A binder for this site on a STAS domain-containing protein from an unclassified Spirochaetota had to solve two chemical problems at once. It needed to cover a patch of aliphatic and aromatic side chains, mostly on helices, while satisfying the serines, asparagine and charged residues around it. The starting point was a helical minibinder of 84 residues. All structures here were computed, so every effect on binding is a prediction rather than a measurement.

Target sequence: MDKYRYISAVEIKRKGDVVIISLPKYFYIGNIAEIEGAWDKIINNEASVIGFDCDKLEFIDSSAIGTLVKFFNSSVKNNVGMYVFGLRSELQKIFDTTKINRVMSVISKEEFEERFLQ

Starting binder: MSKRERFRERIREIRDENREIIRENEPVGVLVGLFRGLLDNEDPDEALIEVLQEIVKEQAEESEDSAEKEVLRALRREIEELLE

In silico complex, binder last:
């Protein structure tokens, strides 16, 4: 039973100094440690930009949002550009309503691709 | 008890007392998450703190739900005490 509940497969893609962390369907208290592990491997390893691809993301809890803020503060201290992109409309609306884009860069997938993946 | 530990404890109390209106994919839940993340940093950026203060103030003024407004006002009071 529990083996089939381990669904937090974090995918990491690198193009030059741009790193993309593809968030799974759920980002929540149960898989934060795995996503922090991915972050820790990247933040001090010659990335100039780290993007969180939210294309698969359907659910995020308050603990995971707090983790994104922690990552953002770390990115500022390491002079790394952090971006969140590809949010589905339901999550984008919540992020817009709460003004999370004043805290960190929330952009479209198309904008991320134009700016960093040409 | 440090200011940060006291603040974290009070944020937890606010979540526990208001679980029926603090939903994870709702504005108040997101704001609680933002403040938790702020305080998990060893050296949070002062500009980030100021942005979070402004966001909570605006949300408390814009909300039409009295229970939500009370939670937002409690969050605002706690961050003001943290900064004193």
């Amino acid at each position: 039973m529990d083996k089939y509940r381990y669904i937090s497969a974090v995918e990491i893609k690198r193009k030059g100094d741009v790193v993309i962390i593809s968030l799974p369907k759920y980002f929540y208290i149960g898989n934060i440690a795995e996503i922090e592990g991915a972050w820790d491997k990247i933040i001090n390893n010659e990335a100039s930009v780290i993007g969180f691809d939210c294309d698969k993301l359907e659910f995020i809890d308050s603990s995971a949002i707090g983790t994104l803020v922690k990552f953002f503060n770390s990115s500022v201290k390491n002079n790394v550009g952090m971006y969140v992109f590809g949010l589905r409309s339901e999550l984008q609306k919540i992020f817009d309503t709460t003004k999370i884009n004043r805290v960190m860069s929330v952009i479209s997938k198309e904008e991320f691709e134009e700016r960093f993946l040409q | 008890m440090s200011k940060r530990e006291r603040f974290r404890e009070r944020i937890r109390e606010i979540r526990d007392e208001n679980r029926e209106i603090i939903r994870e994919n709702e504005p108040v839940g997101v704001l609680v998450g933002l403040f938790r993340g702020l305080l998990d940093n060893e050296d949070p950026d002062e500009a980030l703190i100021e942005v979070l203060q402004e966001i909570v103030k605006e949300q408390a003024e814009e909300s039409e739900d009295s229970a939500e407004k009370e939670v937002l006002r409690a969050l605002r009071r706690e961050i003001e005490e943290l900064l004193e």

The first step was Gly33Ser + Asp40Gln, both in binder helix 2. Gly33 had made a backbone hydrogen bond to target Gly66, while Asp40 had no persistent partner. The predicted interaction gained strength, and the variant became the parent, the best design so far, on which the next substitutions were made. Ser33 hydrogen-bonded to target Ser62 and Gln40 to target Lys70. Either new polar contact could have contributed.

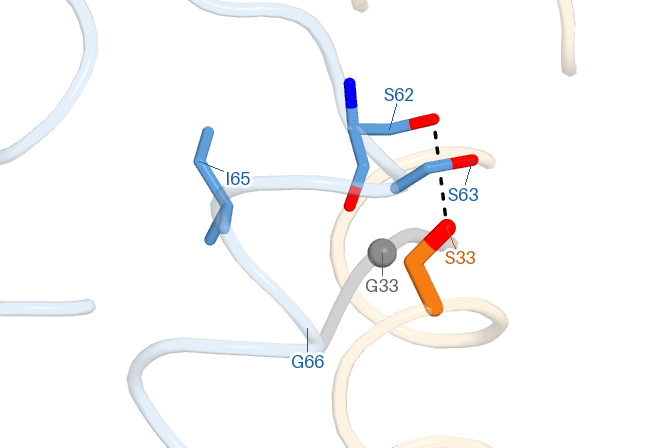
Gly33Ser beside target Ser62, Ser63, Ile65 and Gly66, with the old side chain gray, the new one orange and target residues blue. In every panel, a dashed line is a polar contact in that particular model; some don't hold up in repeat predictions, and the text doesn't count them.

Gly29Glu + Val30Lys + Leu34Tyr altered the same helix. Gly29 had grazed target Ser62, Val30 had rested on Thr98 and Ile100, and Leu34 on Ile65 and Val69. With these included, the binder was predicted to underperform the parent badly. No reliable binding mode emerged. Charge and bulk may have been hard to bury against this largely nonpolar surface.

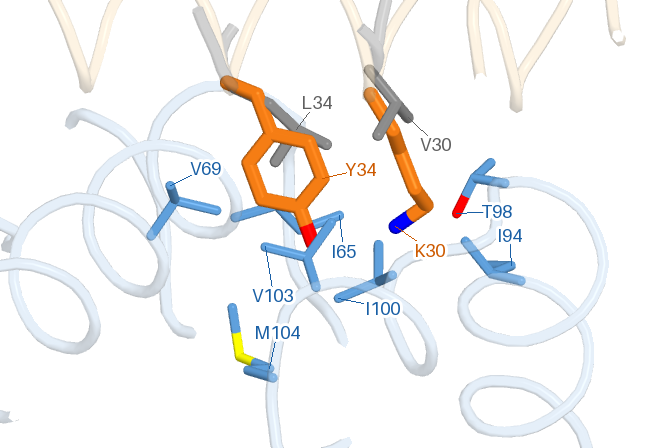
Leu34Tyr and Val30Lys laid onto the parent's pose, near target Ile65, Val69, Thr98 and Ile100.

Next came Ser33Gln + Leu38Ile + Leu48Met. Ser33 had bonded to target Ser62, Leu38 had touched Val69 and Asn73, and Leu48, in helix 3, had touched Phe72 and Asn73. The variant was a far weaker binder in the prediction and could not be placed confidently. Glutamine may have been too long for a position so close to the target, though it was not tested alone.

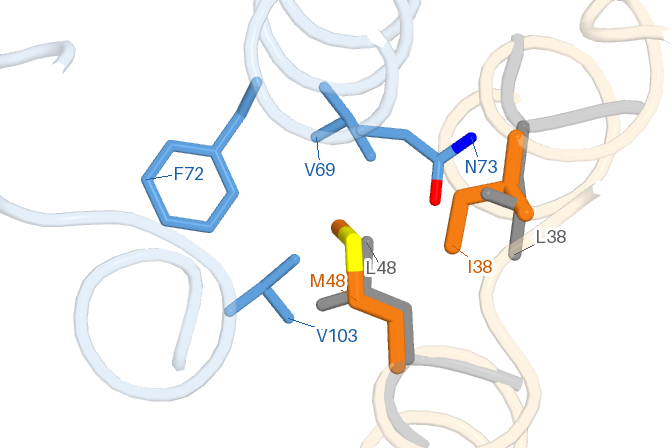
Leu48Met and Leu38Ile with target Val69, Phe72, Asn73 and Val103.

Ser33Asn + Glu54Arg replaced the serine bonded to target Ser62 and a helix 3 glutamate paired with target Arg102. The modeled interaction lost much of its strength, again without a dependable pose. Crowding at position 33 and repulsion between the two arginines were both plausible causes.

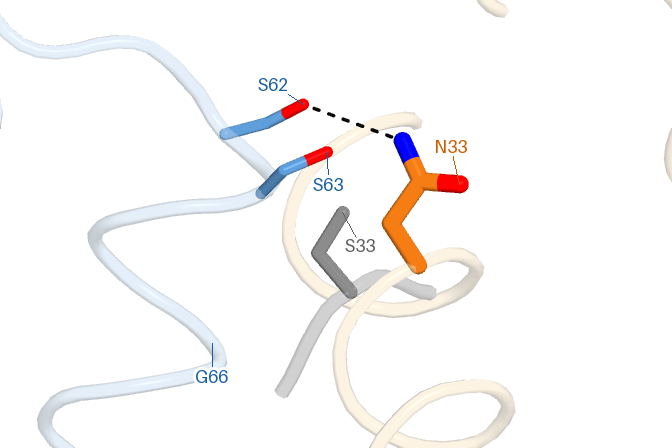
Ser33Asn near target Ser62, Ser63 and Gly66.

Leu34Ser removed the leucine lying against target Ile65 and Val69. This binder was predicted to outbind the parent by a wide margin, and it replaced it. Ser34 touched only Val69. Binder Glu58 and Glu62 formed salt bridges to target Lys99, while Glu54 lost its bridge to Arg102. Giving up hydrophobic surface usually costs something, so I suspect the leucine had been too bulky to let the helices settle against the target.

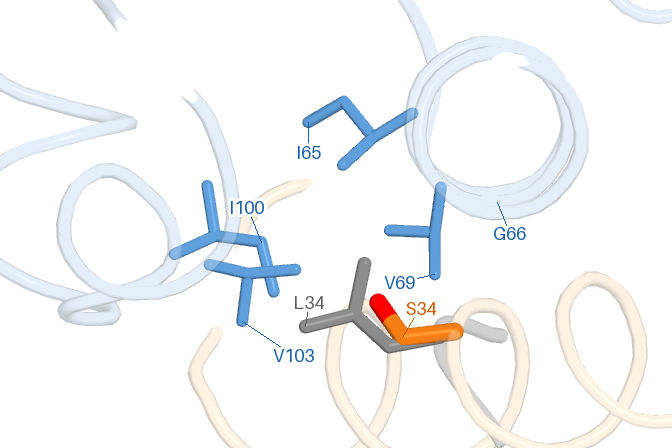
Leu34Ser among target Ile65, Gly66, Val69, Ile100 and Val103.

Arg15Ala shortened a helix 1 residue with no consistent target contact. Once it was introduced, the design became a tighter binder in the model, and the substitution was carried forward. Ala15 made no contact either, but binder Asn25 gained contacts with target Asp61 and Ser62, and Ser33 lost one hydrogen bond to Ser62. The effect was presumably indirect, and the contacts did not reveal its origin.

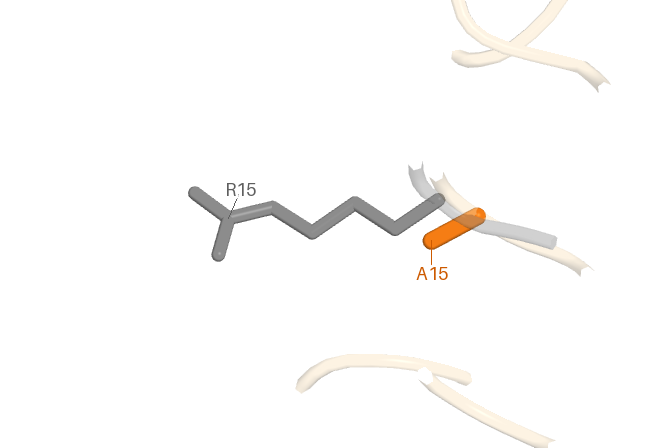
Arg15Ala, with no target residue close enough to be drawn.

Gly37Ala added a methyl group where helix 2 brushed target Gly66 and Lys70. The predicted interaction kept about the parent's strength, so the glycine stayed. Ala37 packed against Gly66, but binder Ser33 and Asn41 lost hydrogen bonds to the target backbone, perhaps canceling the benefit.

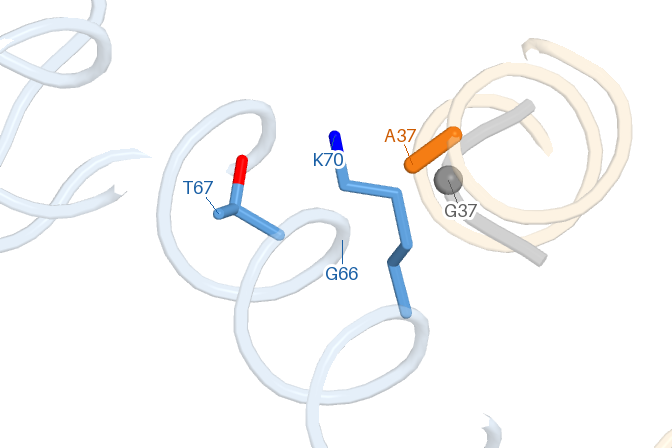
Gly37Ala opposite target Gly66, Thr67 and Lys70.

Ile55Gln changed a helix 3 residue lying against target Lys99 and Arg102. The variant was expected to underperform the parent and was dropped. Gln55 hydrogen-bonded to the Lys99 backbone but no longer packed against Arg102, and binder Val30, Val51 and Gln59 each lost a contact. Lysine and arginine have long aliphatic stems, which isoleucine probably covered better than an amide could.

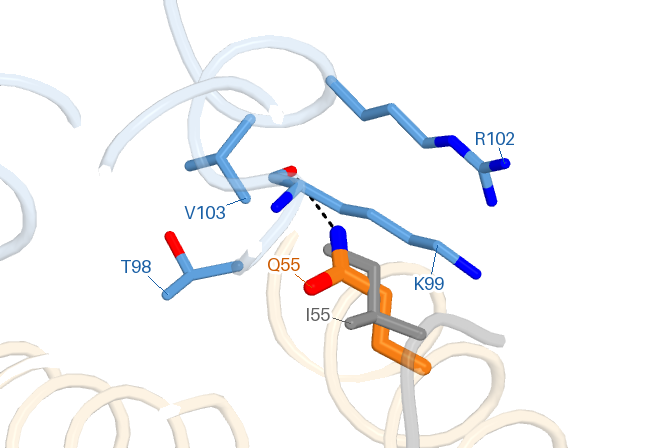
Ile55Gln with target Thr98, Lys99, Arg102 and Val103.

Gln59Asp, a turn further along, replaced a side chain that bonded to the backbone of target Thr97 and touched Lys99. The design came out neither tighter nor weaker in the prediction, and the parent stood. Asp59 formed a salt bridge with Lys99, apparently an even trade for the hydrogen bond, perhaps because that lysine already had acidic partners.

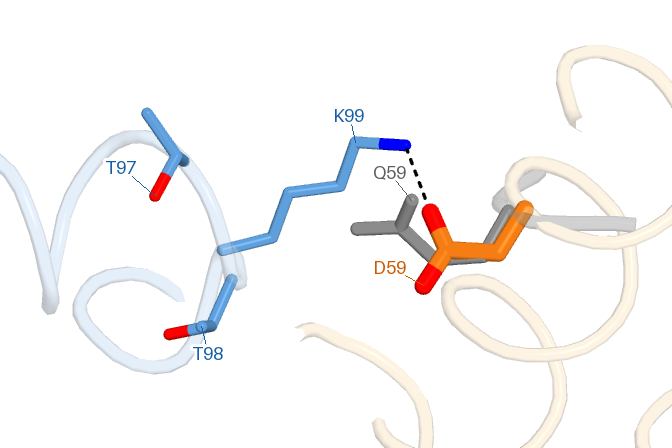
Gln59Asp beside target Thr97, Thr98 and Lys99.

Leu52Tyr + Glu58Ala stayed on helix 3, where Leu52 had contacted target Val103 and Glu58 had bridged Lys99 and Arg102. The computed interaction lost a great deal of strength, and no convincing complex was found. Alanine could make neither salt bridge, and the tyrosine ring may not have fitted; their effects could not be separated.

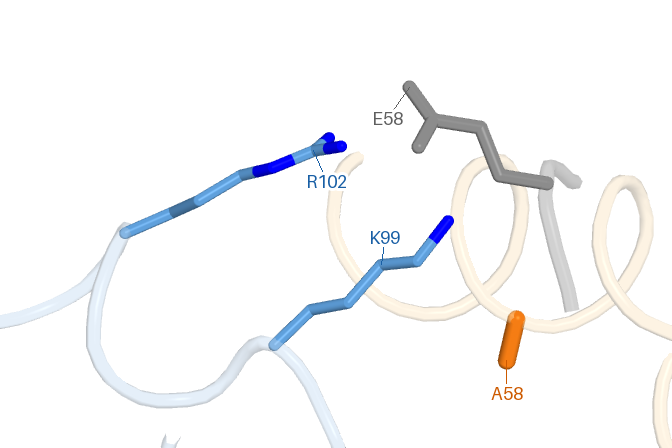
Glu58Ala laid onto the parent's pose, with target Lys99 and Arg102.

Leu38Phe + Gln40Arg + Leu48Tyr enlarged three side chains. Leu38 had touched target Asn73, Gln40 had bonded to Lys70, and Leu48 had sat against Phe72, Asn73 and Val103. The binder was predicted to fall far short of the parent. Phe38 added contact with Val69, but Tyr48 traded Asn73 and Val103 for Val76, and Arg40 put a positive charge beside Lys70. Binder Glu24 also lost contacts with target Asp61 and Ser62. Repulsion, a shift forced by the rings, or both could have been responsible.

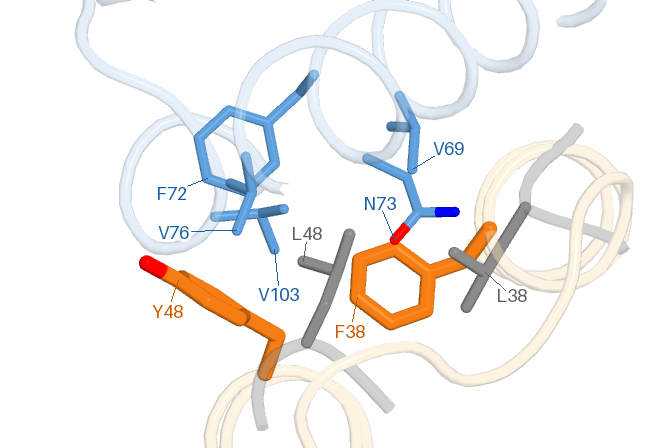
Leu48Tyr and Leu38Phe against target Val69, Phe72, Asn73, Val76 and Val103.

Leu48Met was then made alone, at the leucine touching target Phe72, Asn73 and Val103. Predicted binding became neither tighter nor weaker, and leucine was retained. Met48 kept the first two contacts, so a flexible aliphatic chain seemed adequate. This suggested that the earlier loss with Ser33Gln + Leu38Ile + Leu48Met owed more to the other two substitutions, although the parent had since changed.

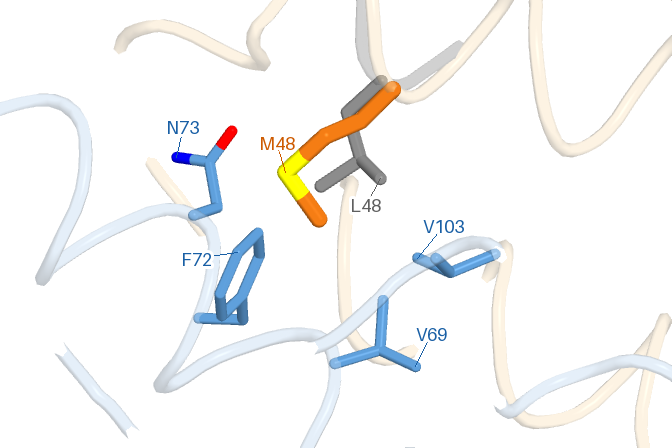
Leu48Met with target Val69, Phe72, Asn73 and Val103.

In Asp43Glu + Pro44Ile + Leu75Ile, the first two substitutions lay in the loop after helix 2, where Asp43 had touched target Lys77 and Pro44 had skimmed Asn73. Leu75, in helix 4, had no steady target partner. The modeled interaction gained strength, and all three were carried forward. Glu43 kept the Lys77 contact and hydrogen-bonded to Asn73 through its backbone, while Ile44 made only glancing contact and Ile75 none. The loop may have adopted a more favorable shape, but no single substitution could be credited.

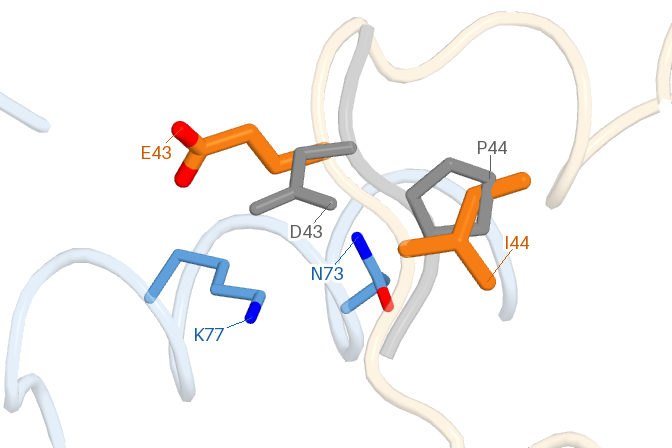
Asp43Glu and Pro44Ile near target Asn73 and Lys77.

Glu24Arg + Asn41Glu + Leu48Ile followed. Glu24 had bonded to target Ser62 while sitting near the like-charged Asp61. Asn41 had bonded to the Lys70 backbone, and Leu48 had touched Phe72, Asn73 and Val103. The variant was predicted to track the parent closely and was not adopted. Arg24 found no stable partner and binder Asn25 lost contacts, while Glu41 bonded to Asn73 and Ile48 gave up Val103. Relief of the repulsion may have been offset by lost hydrogen bonds.

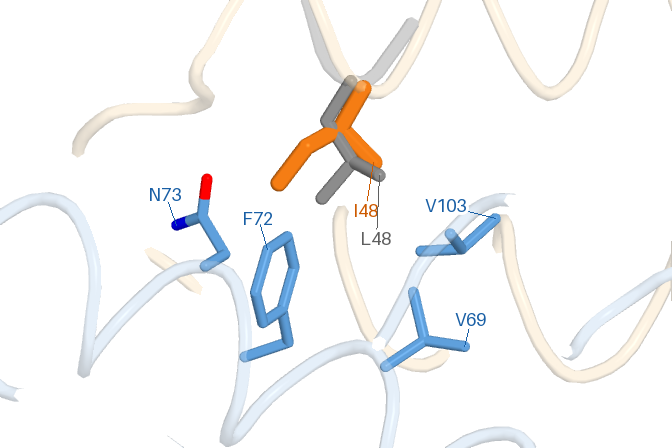
Leu48Ile with target Val69, Phe72, Asn73 and Val103.

Glu26Leu + Gly37Ala changed two marginal contacts, a loop glutamate just reaching target Thr98 and the glycine near Gly66 and Lys70. Modeled binding was essentially unchanged, leaving the parent in place. Leu26 packed against Ser62, Ile94 and Thr98, and Ala37 against Lys70, but binder Glu24 lost contacts with Asp61 and Ser62. The added packing seemed to come at the expense of the loop's existing hold.

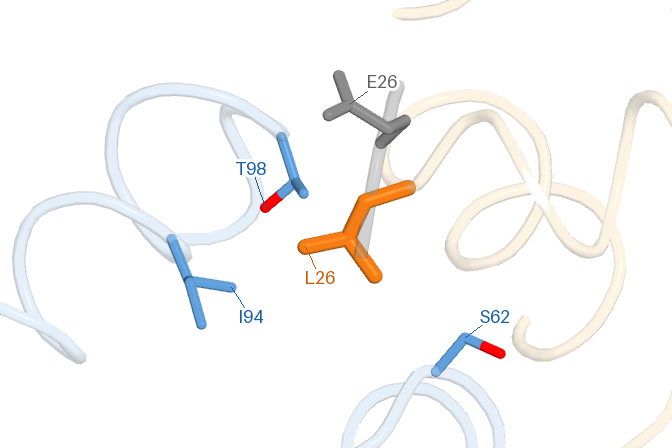
Glu26Leu beside target Ser62, Ile94 and Thr98.

Gly37Ala + Leu48Ile revisited the glycine facing target Gly66 and Lys70 and the leucine on Phe72, Asn73 and Val103. The predicted interaction held at the parent's strength, and neither substitution was kept. Ala37 met Gly66 and Ile48 lost Val103, while binder Asn41 gained a hydrogen bond to target Ser74 and Ser33 lost one to Ser62. Both positions appeared to tolerate these modest changes.

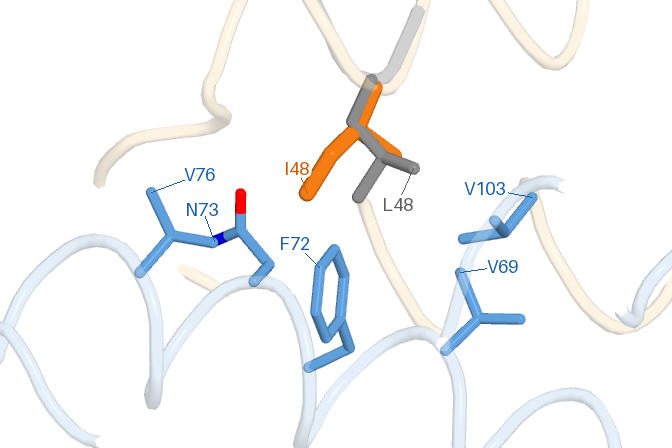
Leu48Ile among target Val69, Phe72, Asn73, Val76 and Val103.

The best design overall carried Arg15Ala + Gly33Ser + Leu34Ser + Asp40Gln + Asp43Glu + Pro44Ile + Leu75Ile. It had a confidently modeled interface and was predicted to bind far better than the start.

Final binder: MSKRERFRERIREIADENREIIRENEPVGVLVSSFRGLLQNEEIDEALIEVLQEIVKEQAEESEDSAEKEVLRAIRREIEELLE

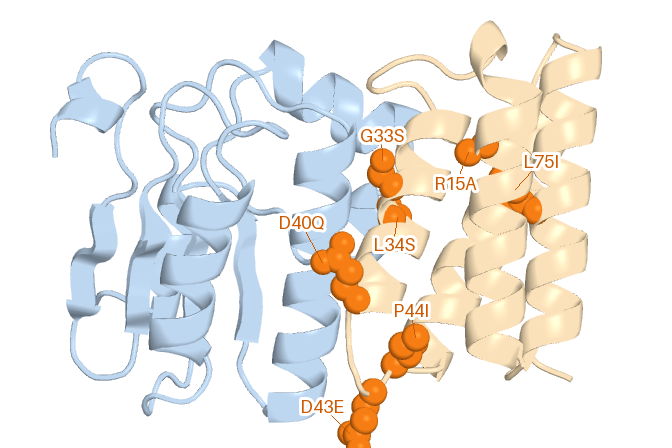
The final complex, with the target pale blue, the binder pale orange and side chains that differ from the start as orange spheres.

For this target, the predictions favored small side chains where binder helix 2 came closest, with Ser33 against target Ser62 and, most clearly, Ser34 against Val69. Aliphatic residues supplied the packing: binder Val30 on target Ile65, Thr98 and Ile100, Leu48 on Phe72, Leu52 on Val103, and Ile55 along Lys99 and Arg102. Position 48 also accepted methionine or isoleucine.

Around that core, the favored design used binder Glu24 and Asn25 to hydrogen-bond to target Ser62, Gln40 to meet Lys70, and the backbone at 43 and 45 to hold Asn73. Binder Glu58 and Glu62 paired with target Lys99, and Glu58 with Arg102 as well. The predictions argued against glutamine at 55 and leucine at 34. Less certainly, because they were tested only in combinations, they disfavored larger residues at 33, aromatics at 34, 38, 48 or 52, removal of the acid at 58, and positive charge at 30, 40 or 54.